Q: The target is a DUF2155 domain-containing protein from Alphaproteobacteria.

Target sequence: MVFRNKYLQFILIFFSFFEANSKEIECQGAKIRIINKITTEKNFFIMPLSQTLELDNAKVRILRCVKIETDGKDDEIAILNHQPTLKRDDEEFLGWIFKSSQYLNLPQNVMYDIRLEECLKEDPIFLKKD

Starting binder sequence: PPPLSPEYVRIVADLLRDFAAFAGLTPEEPERFREQIAAKAGIVTLEEFFALAAEMQREIQELFRARQ

Predicted starting complex, target first:
Amino acid sequence: MVFRNKYLQFILIFFSFFEANSKEIECQGAKIRIINKITTEKNFFIMPLSQTLELDNAKVRILRCVKIETDGKDDEIAILNHQPTLKRDDEEFLGWIFKSSQYLNLPQNVMYDIRLEECLKEDPIFLKKD
Amino acid sequence: PPPLSPEYVRIVADLLRDFAAFAGLTPEEPERFREQIAAKAGIVTLEEFFALAAEMQREIQELFRARQ
């Protein structure tokens, strides 16, 4: 009987250690900033994961969005797909978008500058009413 | 600037594996990139890390495009 309490105590310690060291938050949506390069109009879109945002020249999806919280660095990272829908030279993009970096390659879109504004921890209710 | 935390590097390395899976790469290919990142843990700045990540993304993107 003592061994059972001993193991339960170790299990609780592992849970506490795991939760206290969790620096990765898997999010359920993303807020995307889109700037029209021609009109300079800036719009924000709240997107559940894998929902397609249809622009007039491309489709955008967010496949993952993760918040990273560490003592020395916070960041937000999305895996983004950008698929051109017009038969032009634009290539399909699949890549990381880091909130904290302006140096990574972004999807090349002649009309729009597409960036990650924020990962959303909970499923956005505006896009998933059901 | 201080070096990135090992936990930040580990999390990003794990996301690299998931990104490569979306690109249709074999598991061995993202492991090579993870090893490159892990070798820099504790000695890279944020700028050095993002330069490495951008290089890796370009390589993965080229493989993704070639397999379309």

A: All structures and binding outcomes here are computed predictions, not measurements.

Q: What happens in the first trial, with F49Y and F64Y in the binder's third helix?

A: Predicted affinity decreases, so the starting design remains the parent sequence. The binder's Phe49 has no steady target contact, while its Phe64 rests against the target's Glu92 and Leu94. Each mutation adds a hydroxyl to a ring, but the variant cannot be placed reliably on the target, so contacts cannot explain the loss.

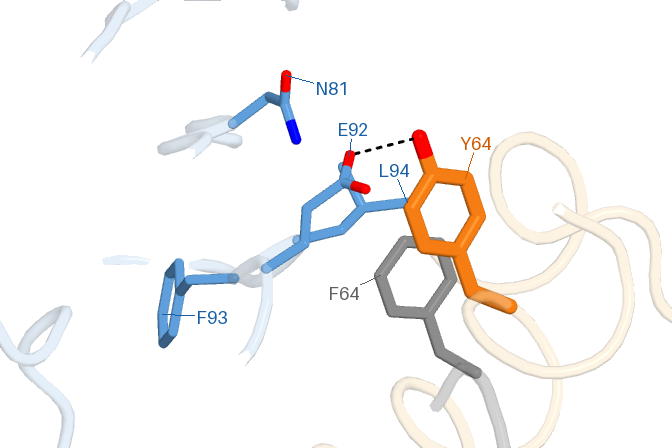
Binder mutation F64Y near target Glu92 and Leu94, with the old side chain gray, the new one orange and target residues blue. These views use one predicted model apiece and draw its polar contacts as dashes; the text follows the consensus of the predictions, so the two can differ.

Q: What if F64Y is paired with I11V, in the first helix?

A: Predicted affinity is about the same, and neither mutation is kept. The binder's smaller Val11 still touches target Glu24 and Ile68, and its Tyr64 retains the old contacts while adding a hydrogen bond to target Glu92. Tyrosine seems tolerable here, which casts suspicion on F49Y in the previous trial.

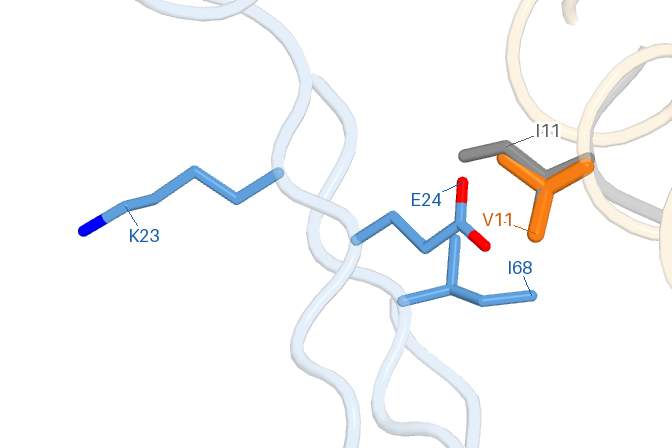
Binder mutation I11V beside target Glu24 and Ile68.

Q: And P2E, in the binder's opening loop?

A: It leaves predicted affinity essentially unchanged, and the parent sequence stays. Neither proline nor glutamate makes steady contact with the target, so the new charge has no evident partner.

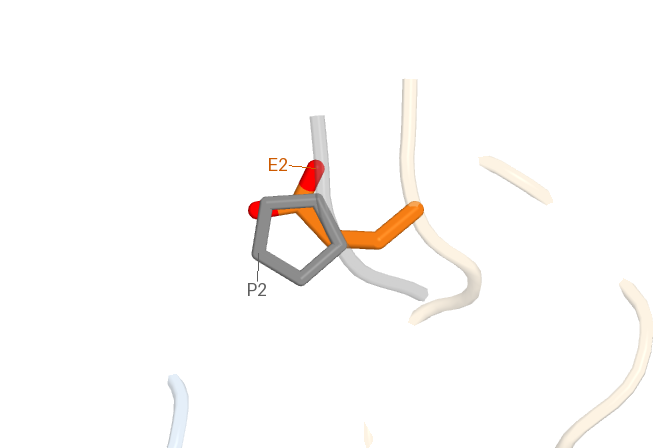
Binder mutation P2E, with no target residue close enough to draw.

Q: How do F50S and Q57Y, both in the third helix, fare?

A: They decrease predicted affinity and are dropped. In the parent sequence, Phe50 lies against target Phe98, Ser100 and Ser101, and Gln57 hydrogen-bonds to the backbone of target Trp96 and Asn105. Losing either the ring or the amide could be costly, but the variant's modelled position is too uncertain to tell.

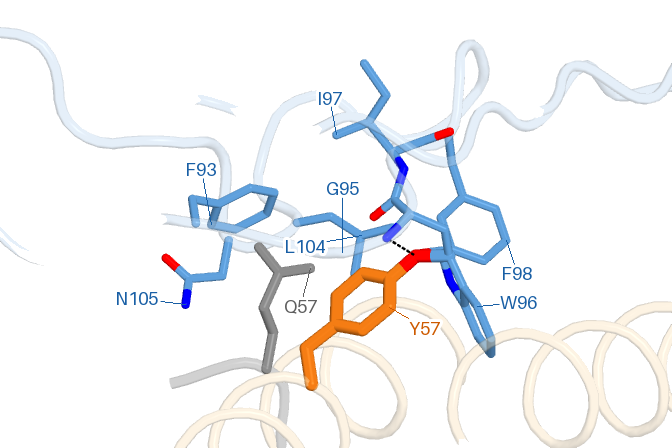
Binder mutation Q57Y near target Gly95, Trp96 and Asn105.

Q: What does L46E do, earlier in that helix?

A: Predicted affinity increases greatly, and L46E enters the parent sequence. The binder's Leu46 merely touches target Lys73, whereas Glu46 forms a salt bridge with it. Elsewhere, binder Ile60 meets target Trp96, and binder Leu15 leaves target Ile77. This lone mutation earns the credit, probably because a carboxylate complements the lysine's positive charge as leucine cannot.

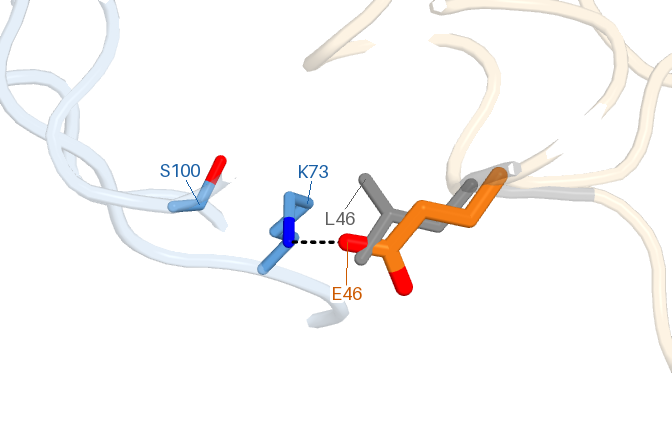
Binder mutation L46E with target Lys73 and Ser100.

Q: What about F33Y in the second helix, together with F64R?

A: Predicted affinity holds roughly level, so neither is adopted. Binder position 33 has no steady target contact with either ring. The binder's Arg64 turns phenylalanine's contact with target Glu92 into a salt bridge and still touches target Leu94, but binder Arg65 loses a hydrogen bond to that glutamate's backbone. The gains and losses may cancel.

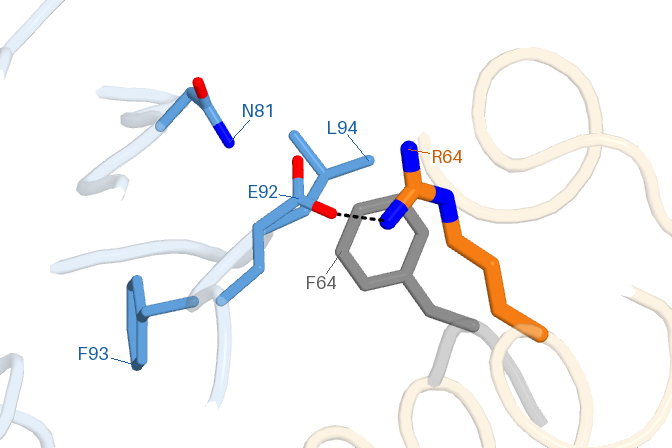
Binder mutation F64R near target Glu92 and Leu94.

Q: What comes of V12I in the first helix with Q57S?

A: The pair decreases predicted affinity and is set aside. The binder's Ile12 keeps valine's contact with target Phe98 and also reaches target Ile77 and Trp96. Its Ser57, however, only grazes that tryptophan and lacks glutamine's hydrogen bonds to the target backbone. Serine is plausibly too short, though its effect is not isolated.

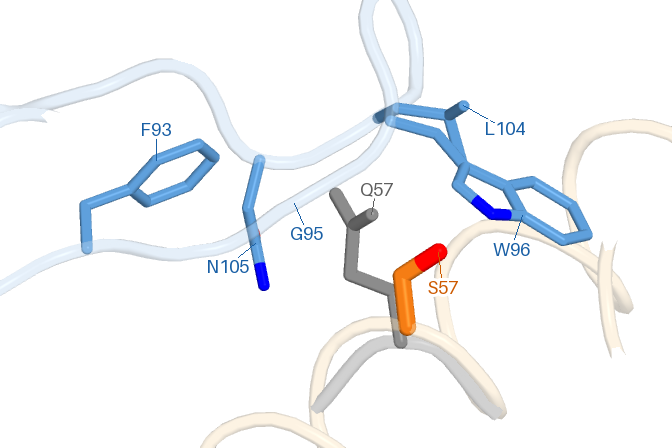
Binder mutation Q57S near target Gly95, Trp96 and Asn105.

Q: And a larger residue there, Q57F, along with E46D?

A: Again predicted affinity decreases, and the parent sequence stands. The binder's shorter Asp46 preserves the salt bridge to target Lys73. Its Phe57 lies against target Trp96, Phe98 and Leu104, but the ring cannot hydrogen-bond to the backbone. This suggests that hydrophobic contact is a poor substitute for glutamine's amide, although E46D may contribute.

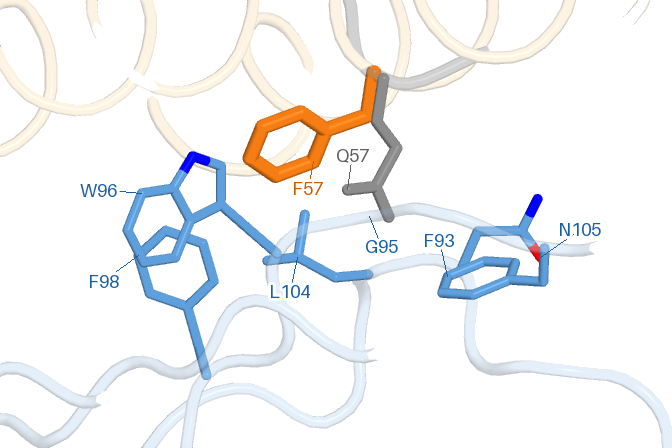
Binder mutation Q57F among target Trp96, Phe98 and Leu104.

Q: The next trial combines L15W in the first helix with Q61Y in the third. What happens?

A: Predicted affinity decreases sharply, and both are discarded. Binder Leu15 touches target Val66, while Trp15 also reaches target Ile68 and Ile77 and hydrogen-bonds to target Glu24. Binder Tyr61 stays against target Leu94 but loses glutamine's hydrogen bond to that residue's backbone and its contact with target Phe93. The lost bond or the added bulk could be responsible.

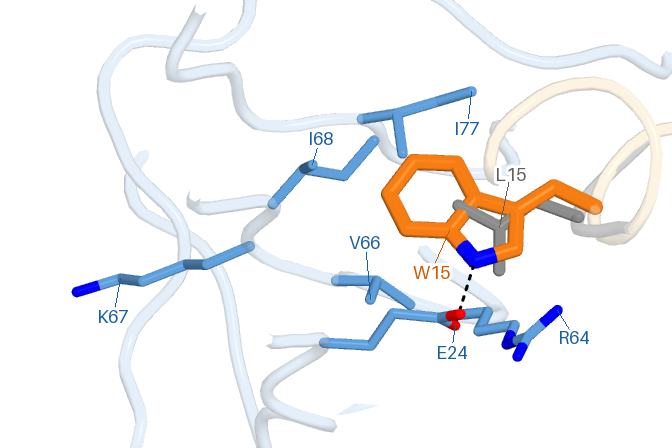
Binder mutation L15W near target Glu24, Val66, Ile68 and Ile77.

Q: How about E7A and F22E, both in the first helix?

A: There is little change in predicted affinity, and neither is kept. Binder Ala7 touches target Thr70 as glutamate does. Binder Glu22 trades phenylalanine's contacts with target Arg64 and Ile79 for a salt bridge to that arginine, while binder Asp18 loses its own bridge to it. One charge pair appears simply to replace another.

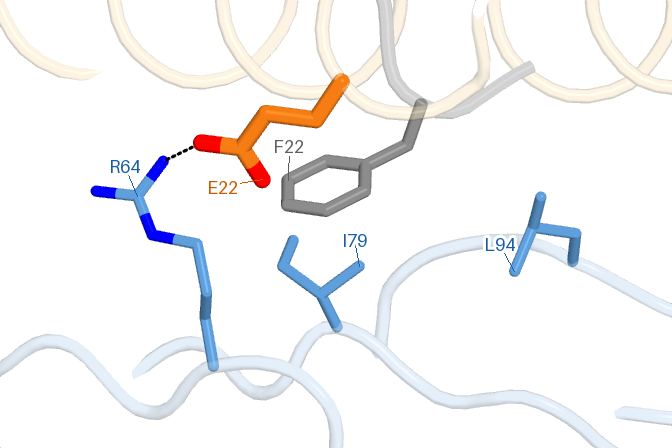
Binder mutation F22E near target Arg64 and Ile79.

Q: What do L15R and the third-helix mutation A54S do?

A: Predicted affinity stays about level, leaving the parent sequence as it is. Binder Arg15 keeps leucine's contact with target Val66 and forms salt bridges with target Glu24 and Glu26. Binder Ser54 touches target Leu104, as alanine does. The bridge from binder Asp18 to target Arg64 disappears, perhaps offsetting the new ones.

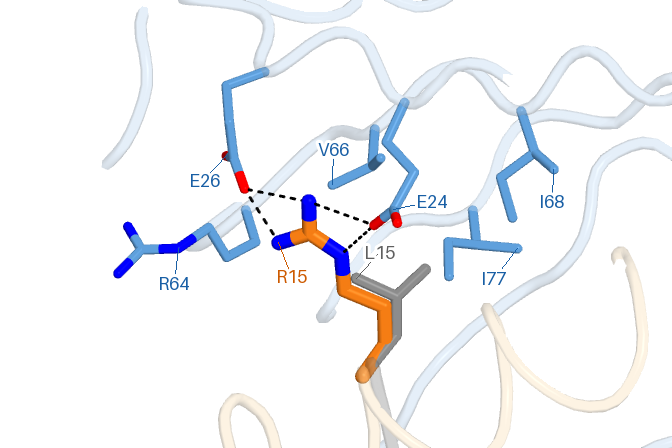
Binder mutation L15R near target Glu24, Glu26 and Val66.

Q: And L15M with F19H, one helical turn along?

A: That combination decreases predicted affinity and is not retained. Binder Met15 adds contacts with target Ile68 and Trp96. Binder His19 stays against target Leu94, Gly95 and Trp96 and hydrogen-bonds to the leucine's backbone, but loses phenylalanine's contact with target Ile79. A polar ring may suit this largely hydrophobic patch poorly, though either mutation could be at fault.

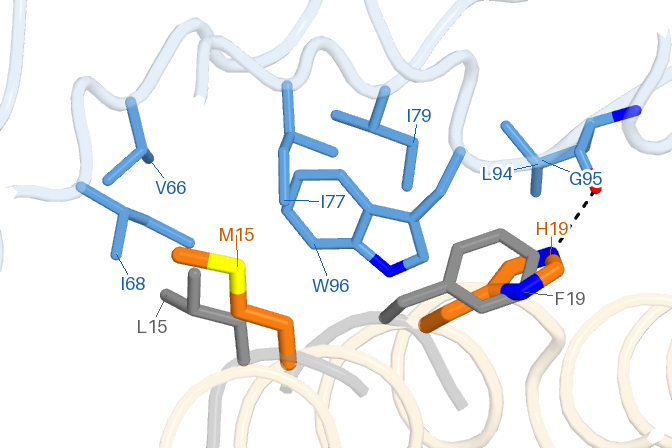
Binder mutations F19H and L15M near target Val66, Ile79, Leu94 and Trp96.

Q: What about F19L with F22R?

A: Predicted affinity increases, and both join the parent sequence. Binder Leu19 keeps phenylalanine's contacts with target Ile79, Leu94, Gly95 and Trp96. Binder Arg22 touches target Leu63 and Ile79, where Phe22 touches target Arg64 and Ile79. The binder's Val12 and Leu15 now also reach target Trp96, although its Ile60 no longer does. The smaller leucine may let the first helix settle better, but the credit belongs to the pair.

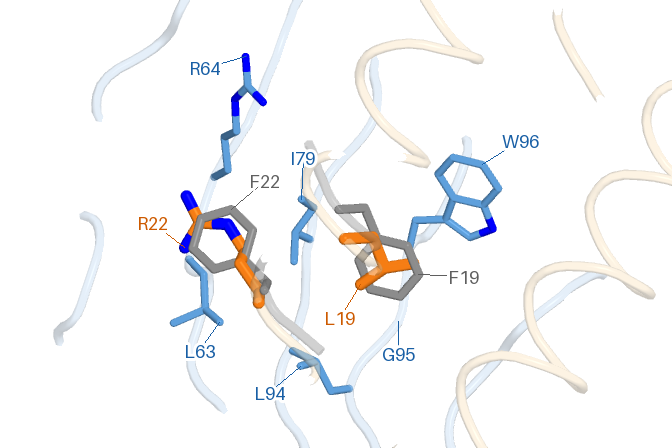
Binder mutations F19L and F22R near target Leu63, Ile79, Leu94 and Trp96.

Q: What follows from D18L in the first helix and R65P in the third?

A: A large decrease in predicted affinity, so both are rejected. Binder Asp18 forms a salt bridge with target Arg64, which Leu18 hardly reaches. Binder Arg65 pairs with target Glu91 and hydrogen-bonds to the backbone of target Glu92, whereas Pro65 has no steady contact. Losing these charge pairs probably hurts, and proline may also disturb the helix.

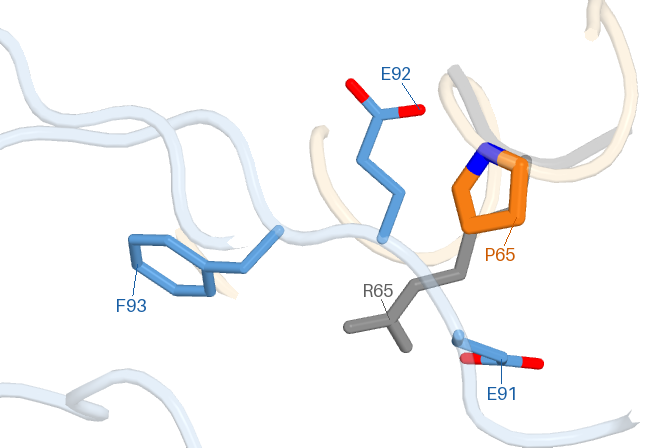
Binder mutation R65P near target Glu91 and Glu92.

Q: How does F64I fare alone?

A: Predicted affinity decreases, so the binder keeps Phe64. Its ring spans target Glu92 and Leu94, while isoleucine only brushes the leucine. The shorter, branched side chain seems to lack the reach that phenylalanine, tyrosine and arginine share.

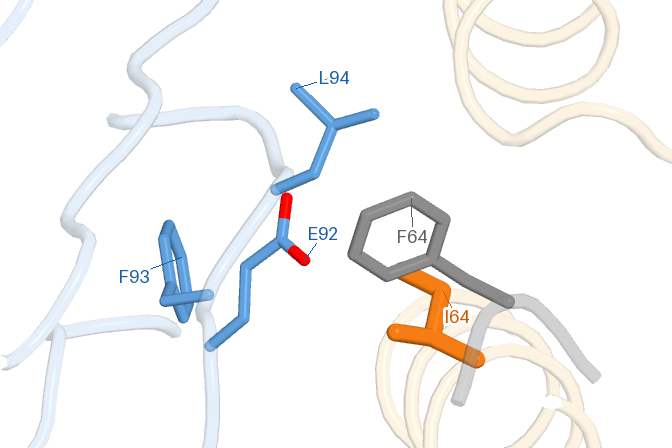
Binder mutation F64I near target Glu92 and Leu94.

Q: And L16M in the first helix, with M56V in the third?

A: Together they increase predicted affinity and are carried into the parent sequence. Binder Leu16 touches target Trp96, and the longer, flexible Met16 reaches target Phe98 as well. Binder position 56 has no steady target contact before or after. New hydrogen bonds link binder Ser5 to target Thr70 and the backbone of binder Leu15 to target Trp96. Methionine's fit against the aromatic rings is a plausible cause, but M56V could act indirectly.

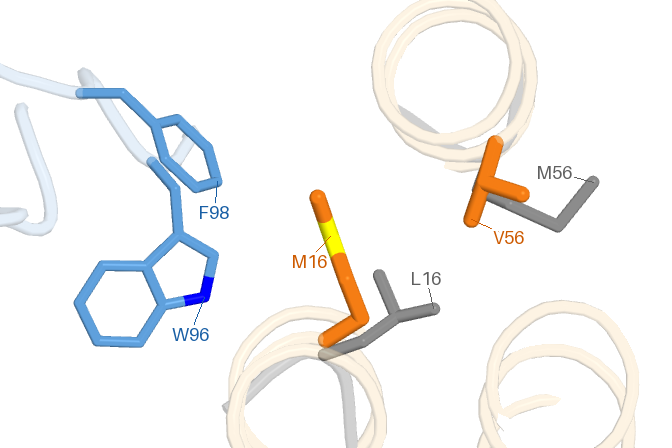
Binder mutations L16M and M56V with target Trp96 and Phe98.

Q: What if L19F restores phenylalanine, alongside R65E?

A: Predicted affinity decreases steeply, and neither is kept. Binder Glu65 puts a negative charge beside target Glu91, replacing arginine's salt bridge with likely repulsion. Binder Phe19 adds a contact with target Ile79, but binder Leu15 loses hold of target Trp96, and binder Met16 of target Phe98. Both the charge reversal and the bulkier ring may contribute.

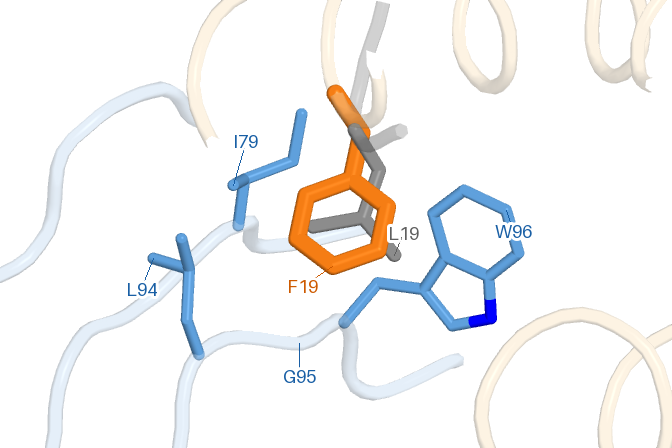
Binder mutation L19F near target Ile79, Leu94, Gly95 and Trp96.

Q: What does F64R do by itself?

A: Predicted affinity is much the same, so the parent sequence is unchanged. Like phenylalanine, binder Arg64 touches target Leu94, and it adds a salt bridge to target Glu92 and a hydrogen bond to that residue's backbone. Binder Met16 loses contact with target Phe98. That loss, or the cost of stripping water from charged groups, may balance the new bonds.

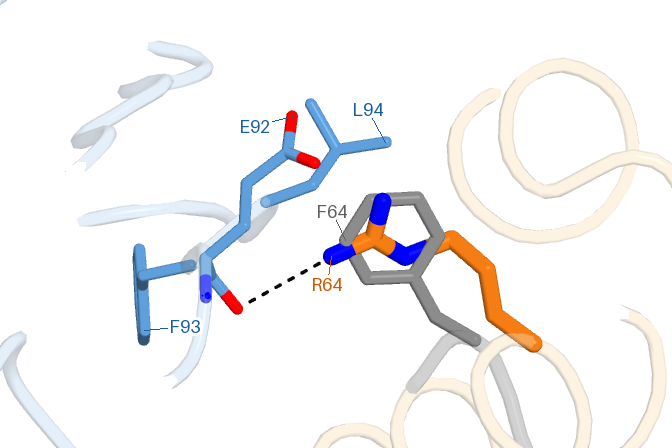
Binder mutation F64R beside target Glu92, Phe93 and Leu94.

Q: Which design ranks best overall?

A: The one carrying L16M, F19L, F22R, L46E and M56V. Its predicted affinity is far higher than the starting design's, and its interface is modelled with confidence.

Final binder sequence: PPPLSPEYVRIVADLMRDLAARAGLTPEEPERFREQIAAKAGIVTEEEFFALAAEVQREIQELFRARQ

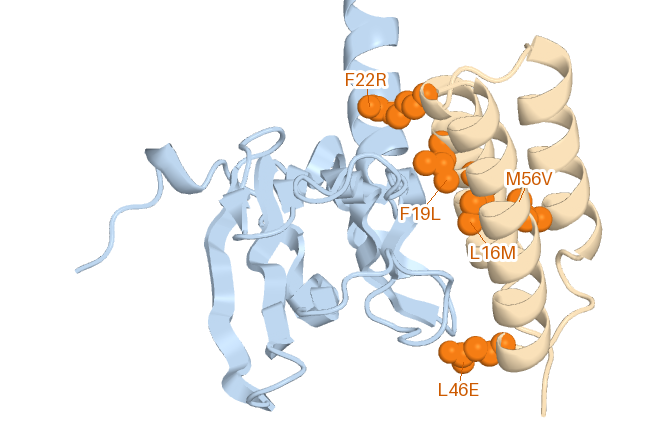
The whole final complex, with the target pale blue, the binder pale orange and side chains that differ from the start as orange spheres.

Q: What does this target want from a binder?

A: The predictions favor a hydrophobic center, supplied by the binder's first and third helices, over the target's strands around Trp96 and Phe98. The binder's Val12, Leu15, Met16, Leu19 and Phe50 cover this area, with methionine at 16 and leucine at 19 each favored as part of a pair of mutations. Binder Tyr8 and Ile11 extend the interface over target Ile68, and binder position 64 appears to need an aromatic or long side chain that reaches target Glu92 and Leu94.

They also favor complementary charges around that center. The clearest case is glutamate at binder position 46, facing target Lys73. Paired mutations suggest keeping binder Arg65 opposite target Glu91 and, less firmly, binder Asp18 opposite target Arg64. They likewise support glutamines at binder positions 57 and 61, which hydrogen-bond to the target's backbone.

In the binder, the predictions disfavor isoleucine at 64 and variants that replace those glutamines, put histidine at 19, or put proline or glutamate at 65. Extra contacts are not enough on their own: variants with new salt bridges from positions 15, 22 or 64 leave predicted affinity about where it is.